The target was a DUF1488 domain-containing protein from Chitinolyticbacter meiyuanensis, and the starting binder was a 120-residue nanobody. Nothing was tested at the bench: all structures and binding effects here are model predictions. Residues are numbered sequentially along each chain, without an antibody numbering scheme.

Target sequence: MNAPIRFALGCSFDFDRNGVAFYATHNGEEILCLVSEEALQEHFGADGGAQAFIDAFEFHRIEIERVAEKRIRNGDQEPIMLVSRDF

Starting nanobody: QVQLQESGGGLVQAGGSLRLSCAASGSLSSNDPMGWYRQAPGKQRELVAHSLGSYGTRYADSVKGRFTISRDNAKNTVYLQMNSLKPEDTAVYYCNAQRIDRDGWRDIYWGQGTQVTVSS

A model of the two together, with the target as the first chain:
């Protein structure tokens, strides 16, 4: 239950889902996570195009990853989709 | 493995200043991010300031203009200069570091925290 969760350094903007995609690993499995552009705008100050969302994610990613980690530990279904109400 | 040791917390009057220090030991490079978070009782831990190495510096809006993060890369030590302190700055302040391994996965380390109490 307390196996470590680690996050990859990289991220990318997902134009199909309109959010920043990032990866976690837990129990040897890669887990896709995404934080919506809406959440990045409302809670993390993103304003502009795709690069502004990536910048907001990268500067706030530890906080965003903590929320993703809680969802992963709860056993939530992949992909882990973080929306404004998750913050 | 990385160990983080905070110091510099304490009790201070509103309007005063404190300087927090966090020394990292172990395998942490100068480009591995380090920063400060805080957690007040009953609240979620929140970002205060982060030094992302060559990628820049980030501050919470509530502390901009009052707090300054700086880093001594030779000592793997990060500092938080806290000026114009307010009672709402009262919290346990946690040092954070990210060690990036060769495969690109990040190991996240937290210090034990140091209490900052700002009296009115």
């Amino acid at each position: 239950m307390n196996a470590p969760i680690r996050f990859a350094l990289g991220c990318s903007f997902d134009f199909d889902r309109n959010g920043v995609a990032f990866y976690a690993t837990h129990n040897g499995e890669e887990i896709l996570c995404l934080v919506s552009e809406e959440a990045l705008q409302e809670h993390f100050g993103a304003d502009g195009g795709a690069q502004a969302f990536i910048d907001a994610f990268e500067f706030h990613r530890i906080e965003i990853e903590r929320v993703a980690e809680k969802r992963i530990r709860n056993g939530d279904q992949e992909p882990i989709m973080l929306v404004s109400r998750d913050f | 493995q990385v160990q983080l040791q905070e110091s510099g917390g304490g009790l201070v009057q509103a309007g005063g200043s404190l300087r927090l220090s966090c020394a990292a030991s172990g395998s942490l490079s100068s480009n591995d991010p380090m920063g400060w978070y805080r957690q007040a009782p009953g609240k979620q831990r929140e970002l205060v300031a982060h030094s992302l190495g060559s990628y820049g510096t980030r501050y919470a809006d509530s502390v901009k203009g009052r707090f300054t993060i700086s880093r001594d890369n030779a000592k793997n030590t990060v500092y938080l200069q806290m000026n114009s302190l307010k009672p709402e700055d009262t919290a346990v302040y946690y040092c954070n570091a990210q060690r990036i391994d060769r495969d690109g996965w990040r190991d996240i380390y937290w210090g034990q925290g140091t209490q900052v109490t700002v009296s009115s």

The nanobody's CDR3 lay along an early strand of the target and the loop after it. Its Gly104 and Arg106 made backbone hydrogen bonds with target Leu9 and Phe7, respectively, while its Trp105 rested on the neighboring strands. Binder Asp101 and Asp107 formed salt bridges with target Arg6, and Arg106 formed one with Glu65. On an adjacent target helix, Ile62 met the binder's Tyr37, His50 and Trp110, and Phe59 met its Arg58.

## Step 1: positions 58 and 106

R58N+R106L ranked worse than the start, and the model could not place it with confidence. Binder Arg58, in CDR2, had rested against target Phe59. Arg106 had linked strand and helix, touching target Phe7, Leu9 and Arg61 while pairing with Glu65. Leucine cannot form that salt bridge, a plausible cost, though either swap could have been responsible.

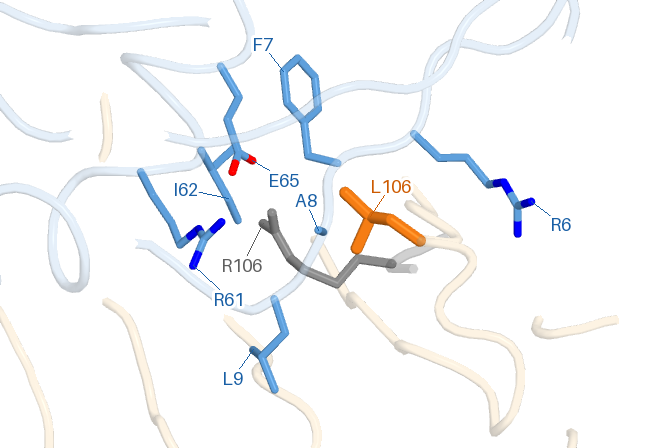
R106L overlaid on the earlier pose near target Phe7, Leu9, Arg61 and Glu65, with the old side chain gray, the new one orange and target residues blue. Throughout, dashed lines are the polar contacts of just the one model drawn; the text follows the consensus of the predictions, so the two can differ.

## Step 2: positions 98 and 107

Q98T+D107E was a poorer predicted binder, with no reliable pose. In CDR3, Gln98 had only grazed target Ile62, while Asp107 had paired with Arg6. Glutamate keeps the charge but reaches farther, so the salt bridge may depend on length. The shorter, branched threonine could also have disturbed the base of the loop.

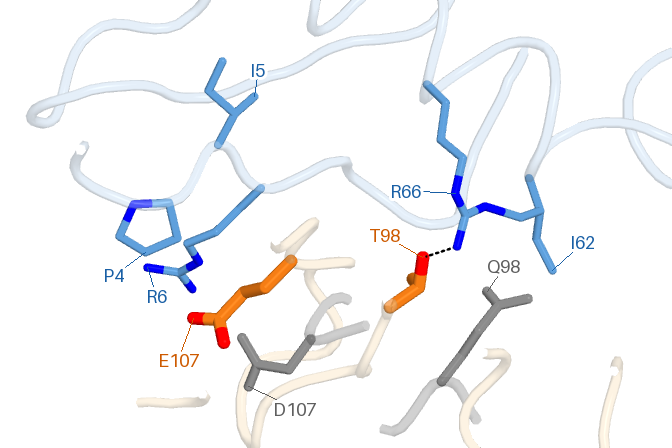
D107E and Q98T with target Arg6, Ile62 and Arg66.

## Step 3: positions 50 and 98

The modelled interaction got weaker with H50L+Q98E, and its geometry was uncertain. Binder His50 in CDR2 had leaned on target Ile62, with Gln98 at that residue's edge. Leucine would seem to suit such a nonpolar partner, but glutamate brought a charge toward it and toward acidic Glu65, which may have been unfavorable.

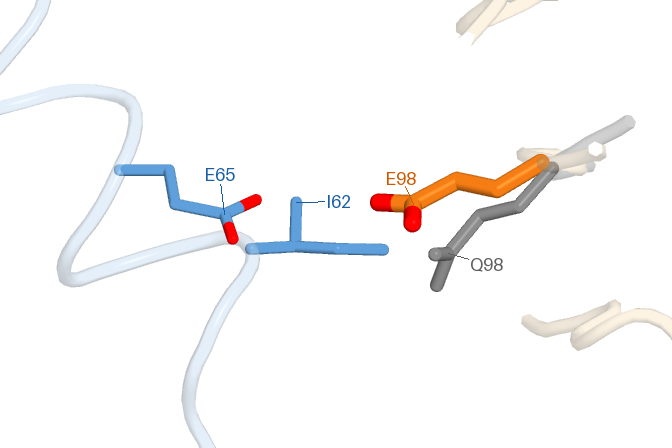
Q98E superimposed on the earlier pose beside target Ile62 and Glu65.

## Step 4: positions 52 and 106

L52I+R106G was expected to reduce affinity and gave no dependable pose. Binder Leu52 in CDR2 had hardly reached target Glu58, and isoleucine was a modest change. Glycine at 106 looked the likelier problem, since it removed the side chain that paired with Glu65 and added flexibility where the backbone bonded to Phe7.

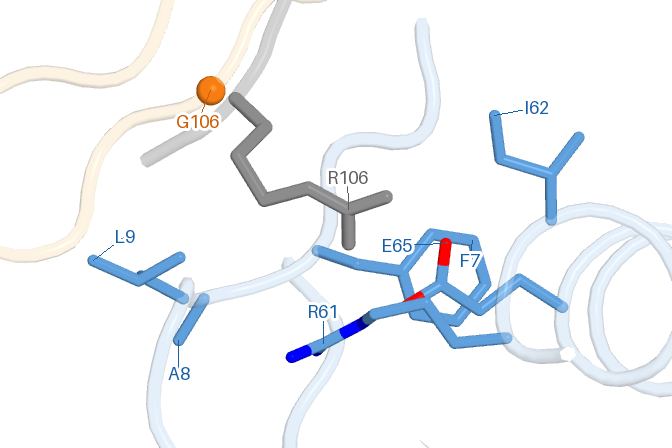
R106G placed on the earlier pose among target Phe7, Leu9, Arg61 and Glu65.

## Step 5: positions 57 and 106

T57V+R106Y was predicted to destabilize the complex, and its placement was unresolved. Binder Thr57 in CDR2 had made no lasting contact with the target. Tyrosine at 106 offered bulk for packing and removed a positive charge near target Arg61, but it could not replace the ionic pairing with Glu65.

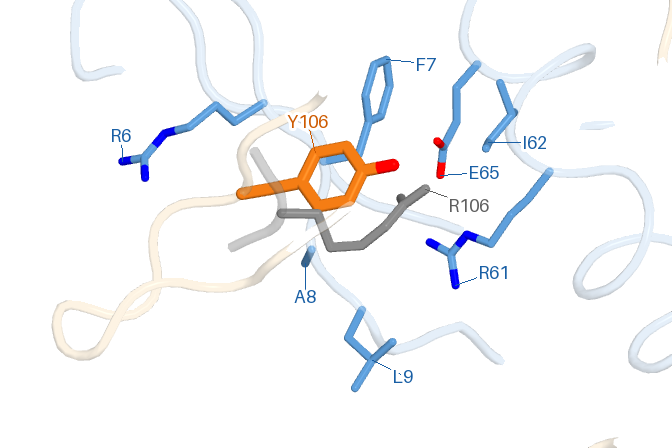
R106Y overlaid on the earlier pose near target Phe7, Arg61 and Glu65.

## Step 6: positions 57 and 106 again

T57W+R106Y also ranked below the start, without a trustworthy pose. Position 57, which had no steady partner on the target, had now been tried with both a small and a large hydrophobic residue. The shared loss of binder Arg106 was the simplest explanation, although that swap was never made alone.

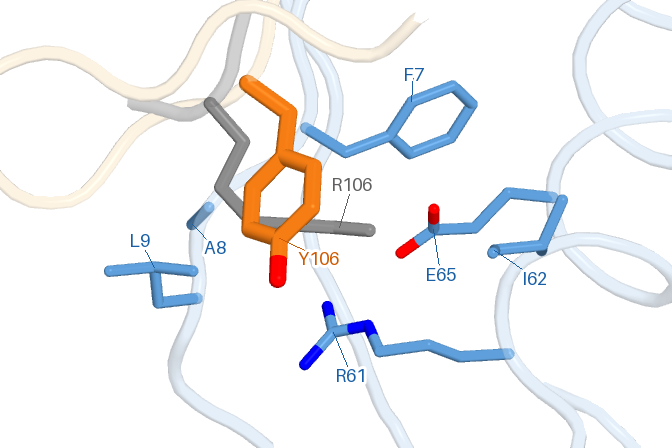
R106Y with target Phe7, Leu9, Arg61 and Glu65.

## Step 7: positions 52 and 107

L52A+D107L made a poorer predicted binder that the model could not dock confidently. Alanine trimmed a binder side chain that had only brushed target Glu58. Leucine removed the carboxylate that Asp107 had presented to Arg6. Together with the glutamate variant, this suggested that both charge and short reach mattered at 107.

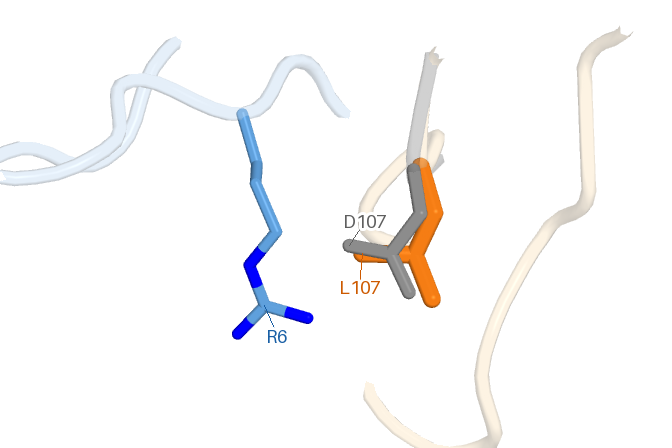
D107L superimposed on the earlier pose next to target Arg6.

## Step 8: positions 58 and 106

With R58Y+R106N, the modelled interaction weakened and no clear pose emerged. Tyrosine could in principle have stacked on target Phe59, where binder Arg58 had lain. Asparagine at 106 was polar but neutral, and probably too short to span from the Phe7 strand to Glu65, as arginine had.

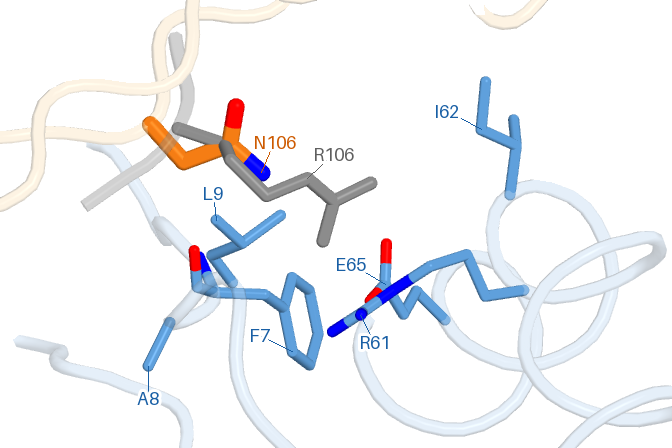
R106N placed on the earlier pose near target Phe7, Arg61 and Glu65.

## Step 9: positions 105 and 107

W105L+D107Q ranked worse, with an uncertain binding mode. Binder Trp105 had covered target Arg6, Phe7, Ala8, Tyr23, Ala24, Thr25 and Glu30, a broad patch that leucine is probably too small to fill. Glutamine at 107 also gave up the charge that had paired with Arg6. The starting nanobody remained the working design.

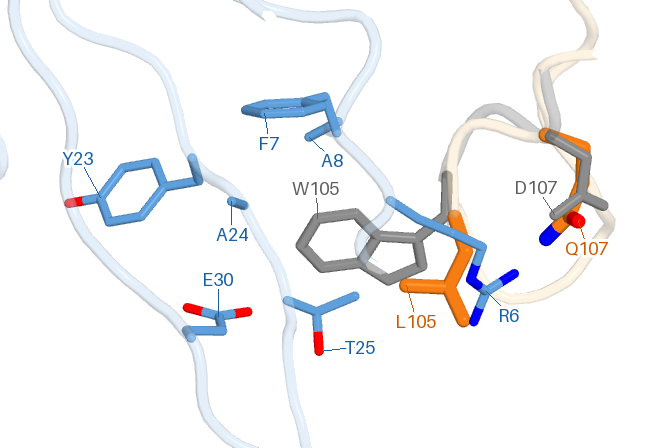
W105L and D107Q overlaid on the earlier pose against target Arg6, Phe7, Tyr23, Thr25 and Glu30.

## Step 10: positions 55 and 58

Y55H+R58N was a better predicted binder and became the working design. Both swaps lay in CDR2. Neither tyrosine nor histidine at 55 held a steady target contact, and Asn58 rested on target Phe59 just as arginine had, so the contacts did not explain the gain. Because R58N was tolerated here, R106L became the stronger suspect in step 1.

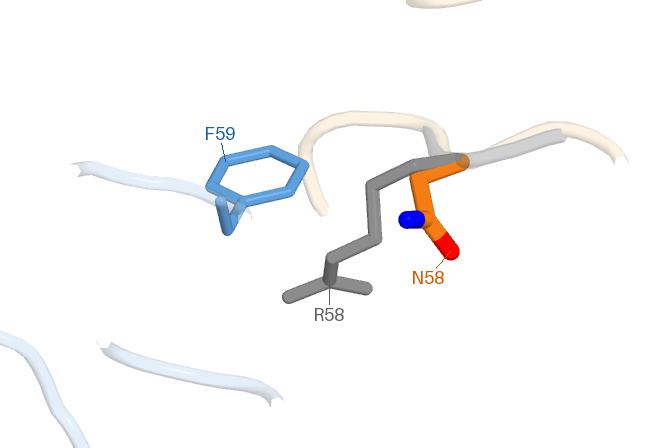
R58N beside target Phe59, with the old binder laid onto the new pose.

## Step 11: positions 58 and 108

N58S+I108Y ranked far below the new working design and had no reliable pose. Serine shortened the binder side chain lying on target Phe59. In CDR3, Ile108 had only skimmed Ile62, and a tyrosine ring may have crowded the space beside that helix.

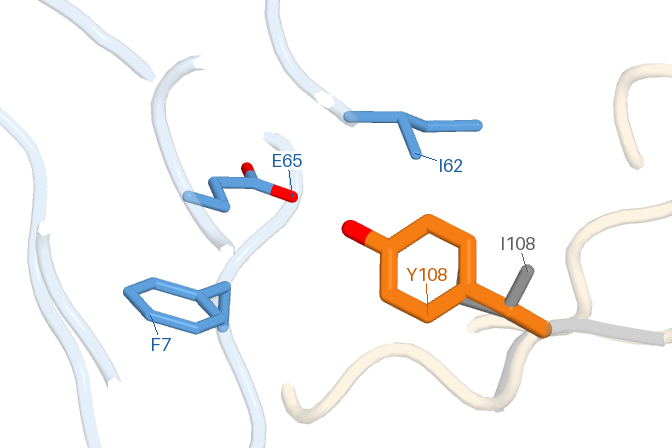
I108Y superimposed on the earlier pose near target Phe7, Ile62 and Glu65.

## Step 12: positions 104 and 105

G104R+W105E was expected to reduce affinity sharply, and the model found no convincing placement. Binder Gly104 had bonded through its backbone to target Leu9, possibly in a conformation that a side chain would strain. Glutamate replaced Trp105's broad ring with a negative charge near target Glu30. Either change could have undone the CDR3 contact.

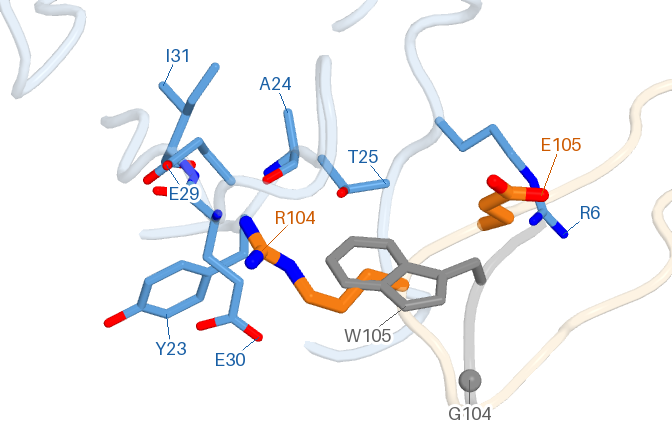
W105E and G104R placed on the earlier pose near target Arg6, Tyr23, Thr25 and Glu30.

## Step 13: positions 59 and 104

Y59R+G104H was a much poorer predicted binder, again without a settled pose. The binder's Tyr59, in CDR2, had made only glancing contact with the target's Phe59. Histidine, like arginine before it, put bulk on the residue whose backbone met target Leu9. That pointed toward position 104 without clearing the other swap.

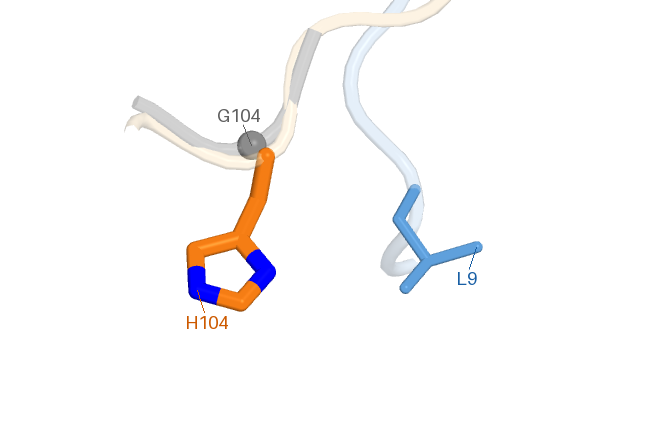
G104H next to target Leu9.

## Step 14: positions 59 and 101

Y59I+D101L was predicted to stabilize the complex greatly and was carried forward on top of Y55H+R58N. Binder Ile59 touched target Phe59 as lightly as tyrosine had. In CDR3, Leu101 traded aspartate's salt bridge with target Arg6 for packing against the same residue. Arginine's long side chain offers nonpolar surface, and binder Asp107 still paired with its charge, so a second acid may have been unnecessary.

The framework gained contacts as well. Its Tyr37 packed against target Glu63, and its Gln44 hydrogen-bonded to the backbone of Asp86 and lay against Phe87. Neither swap could be credited alone.

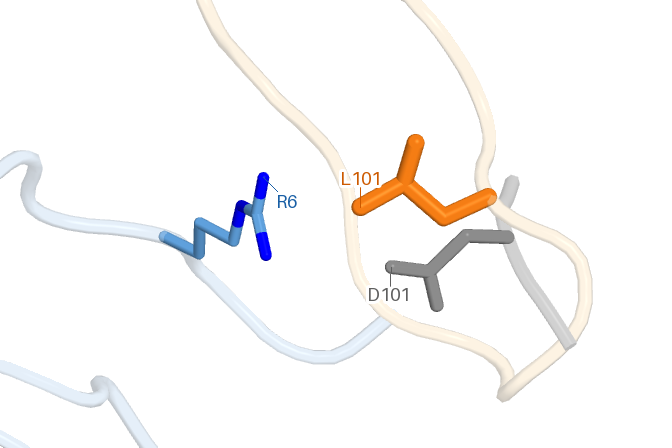
D101L beside target Arg6.

## Step 15: positions 58 and 59

The modelled interaction became much weaker with N58M+I59Y. Binder Met58 still rested on target Phe59, and the restored Tyr59 still only grazed it, so the contacts left the drop unexplained. Leu101 was present and did not guarantee a good ranking. Ile59 may have mattered more than its slight contact implied, or methionine may have fitted poorly.

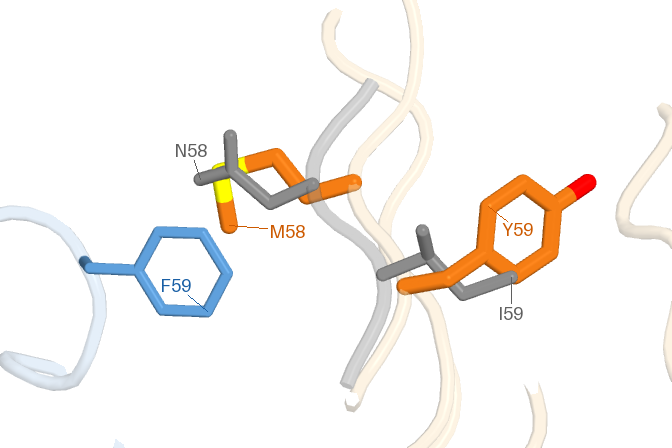
N58M and I59Y with target Phe59.

## Step 16: positions 50 and 98

H50A+Q98Y ranked far worse and could not be placed reliably. In the working design, binder Gln98 now packed against target Ile62, while His50 only brushed it. Alanine may have left a gap and tyrosine may have been too bulky, each altering the surface that received the helix.

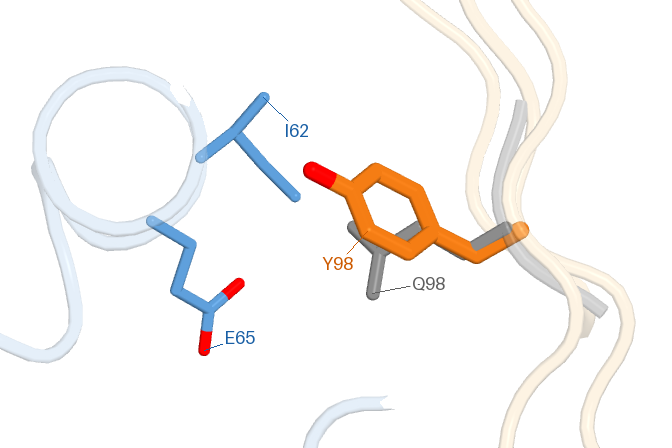
Q98Y overlaid on the earlier pose beside target Ile62 and Glu65.

## Step 17: positions 58 and 98

N58R+Q98E was expected to reduce affinity substantially. Binder Arg58 kept the packing on target Phe59 and added a hydrogen bond to its backbone, while Glu98 stayed against Ile62. The extra bond therefore brought no net predicted benefit. A charge beside nonpolar Ile62 may have been costly, consistent with step 3, though losing Asn58 could also have contributed.

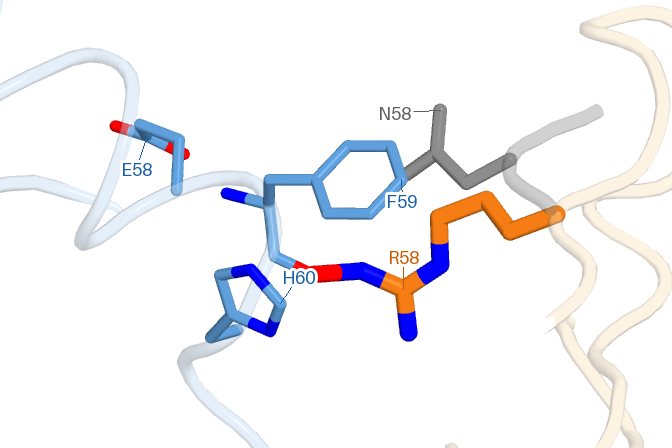
N58R near target Glu58, Phe59 and His60.

## Step 18: positions 104 and 108

G104A+I108L was predicted to destabilize the complex severely, leaving its pose in doubt. Alanine added just a methyl group where binder Gly104 had bonded to target Leu9. Leucine shifted the branching of Ile108, which had lightly touched Phe7, Ile62 and Glu65. Such small changes suggested that this stretch of CDR3 depended on a precise shape.

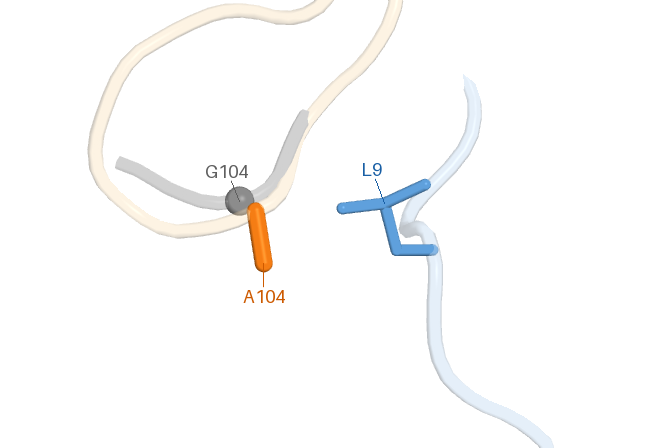
G104A next to target Leu9.

## The resulting design and what the target wants

The best design came from step 14 and carried Y55H+R58N+Y59I+D101L. It ranked far better than the start, although its predicted interface was only moderately confident.

Final nanobody: QVQLQESGGGLVQAGGSLRLSCAASGSLSSNDPMGWYRQAPGKQRELVAHSLGSHGTNIADSVKGRFTISRDNAKNTVYLQMNSLKPEDTAVYYCNAQRILRDGWRDIYWGQGTQVTVSS

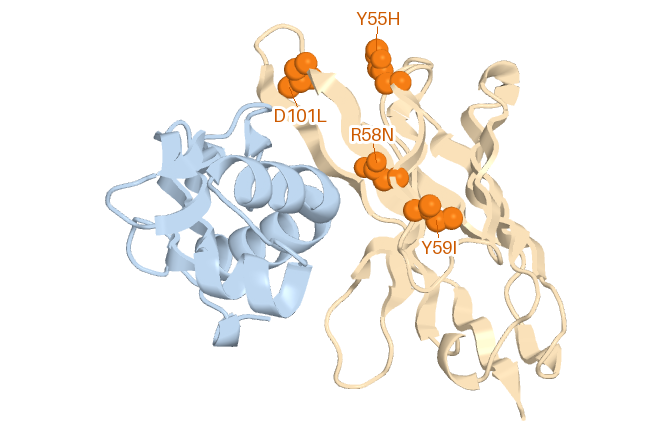
The whole final complex, with the target pale blue, the binder pale orange and side chains that differ from the start as orange spheres.

The predictions favored keeping binder residues 104 to 107 intact. That meant glycine at 104 for the backbone approach to target Leu9, and a broad aromatic at 105 over the strands. It also meant a long, positive arginine at 106, bonding to the backbone of Phe7 and Ala8 and reaching Glu65, and a short acid at 107 for Arg6. The best design also offered Arg6 a nonpolar neighbor in Leu101.

Along the target helix, they favored uncharged partners: binder Tyr37, Gln98 and Trp110 around Ile62, and Leu47 and Asn58 on Phe59, with Ile59 nearby. Framework Gln44 extended the interface to target Asp86 and Phe87.

The models disfavored variants with a side chain at 104, a smaller residue at 105, any tested replacement at 106 or 107, an acid or ring at 98, or a reshaped side chain at 108. Every swap was made as part of a pair, so these preferences remain inferences about each position.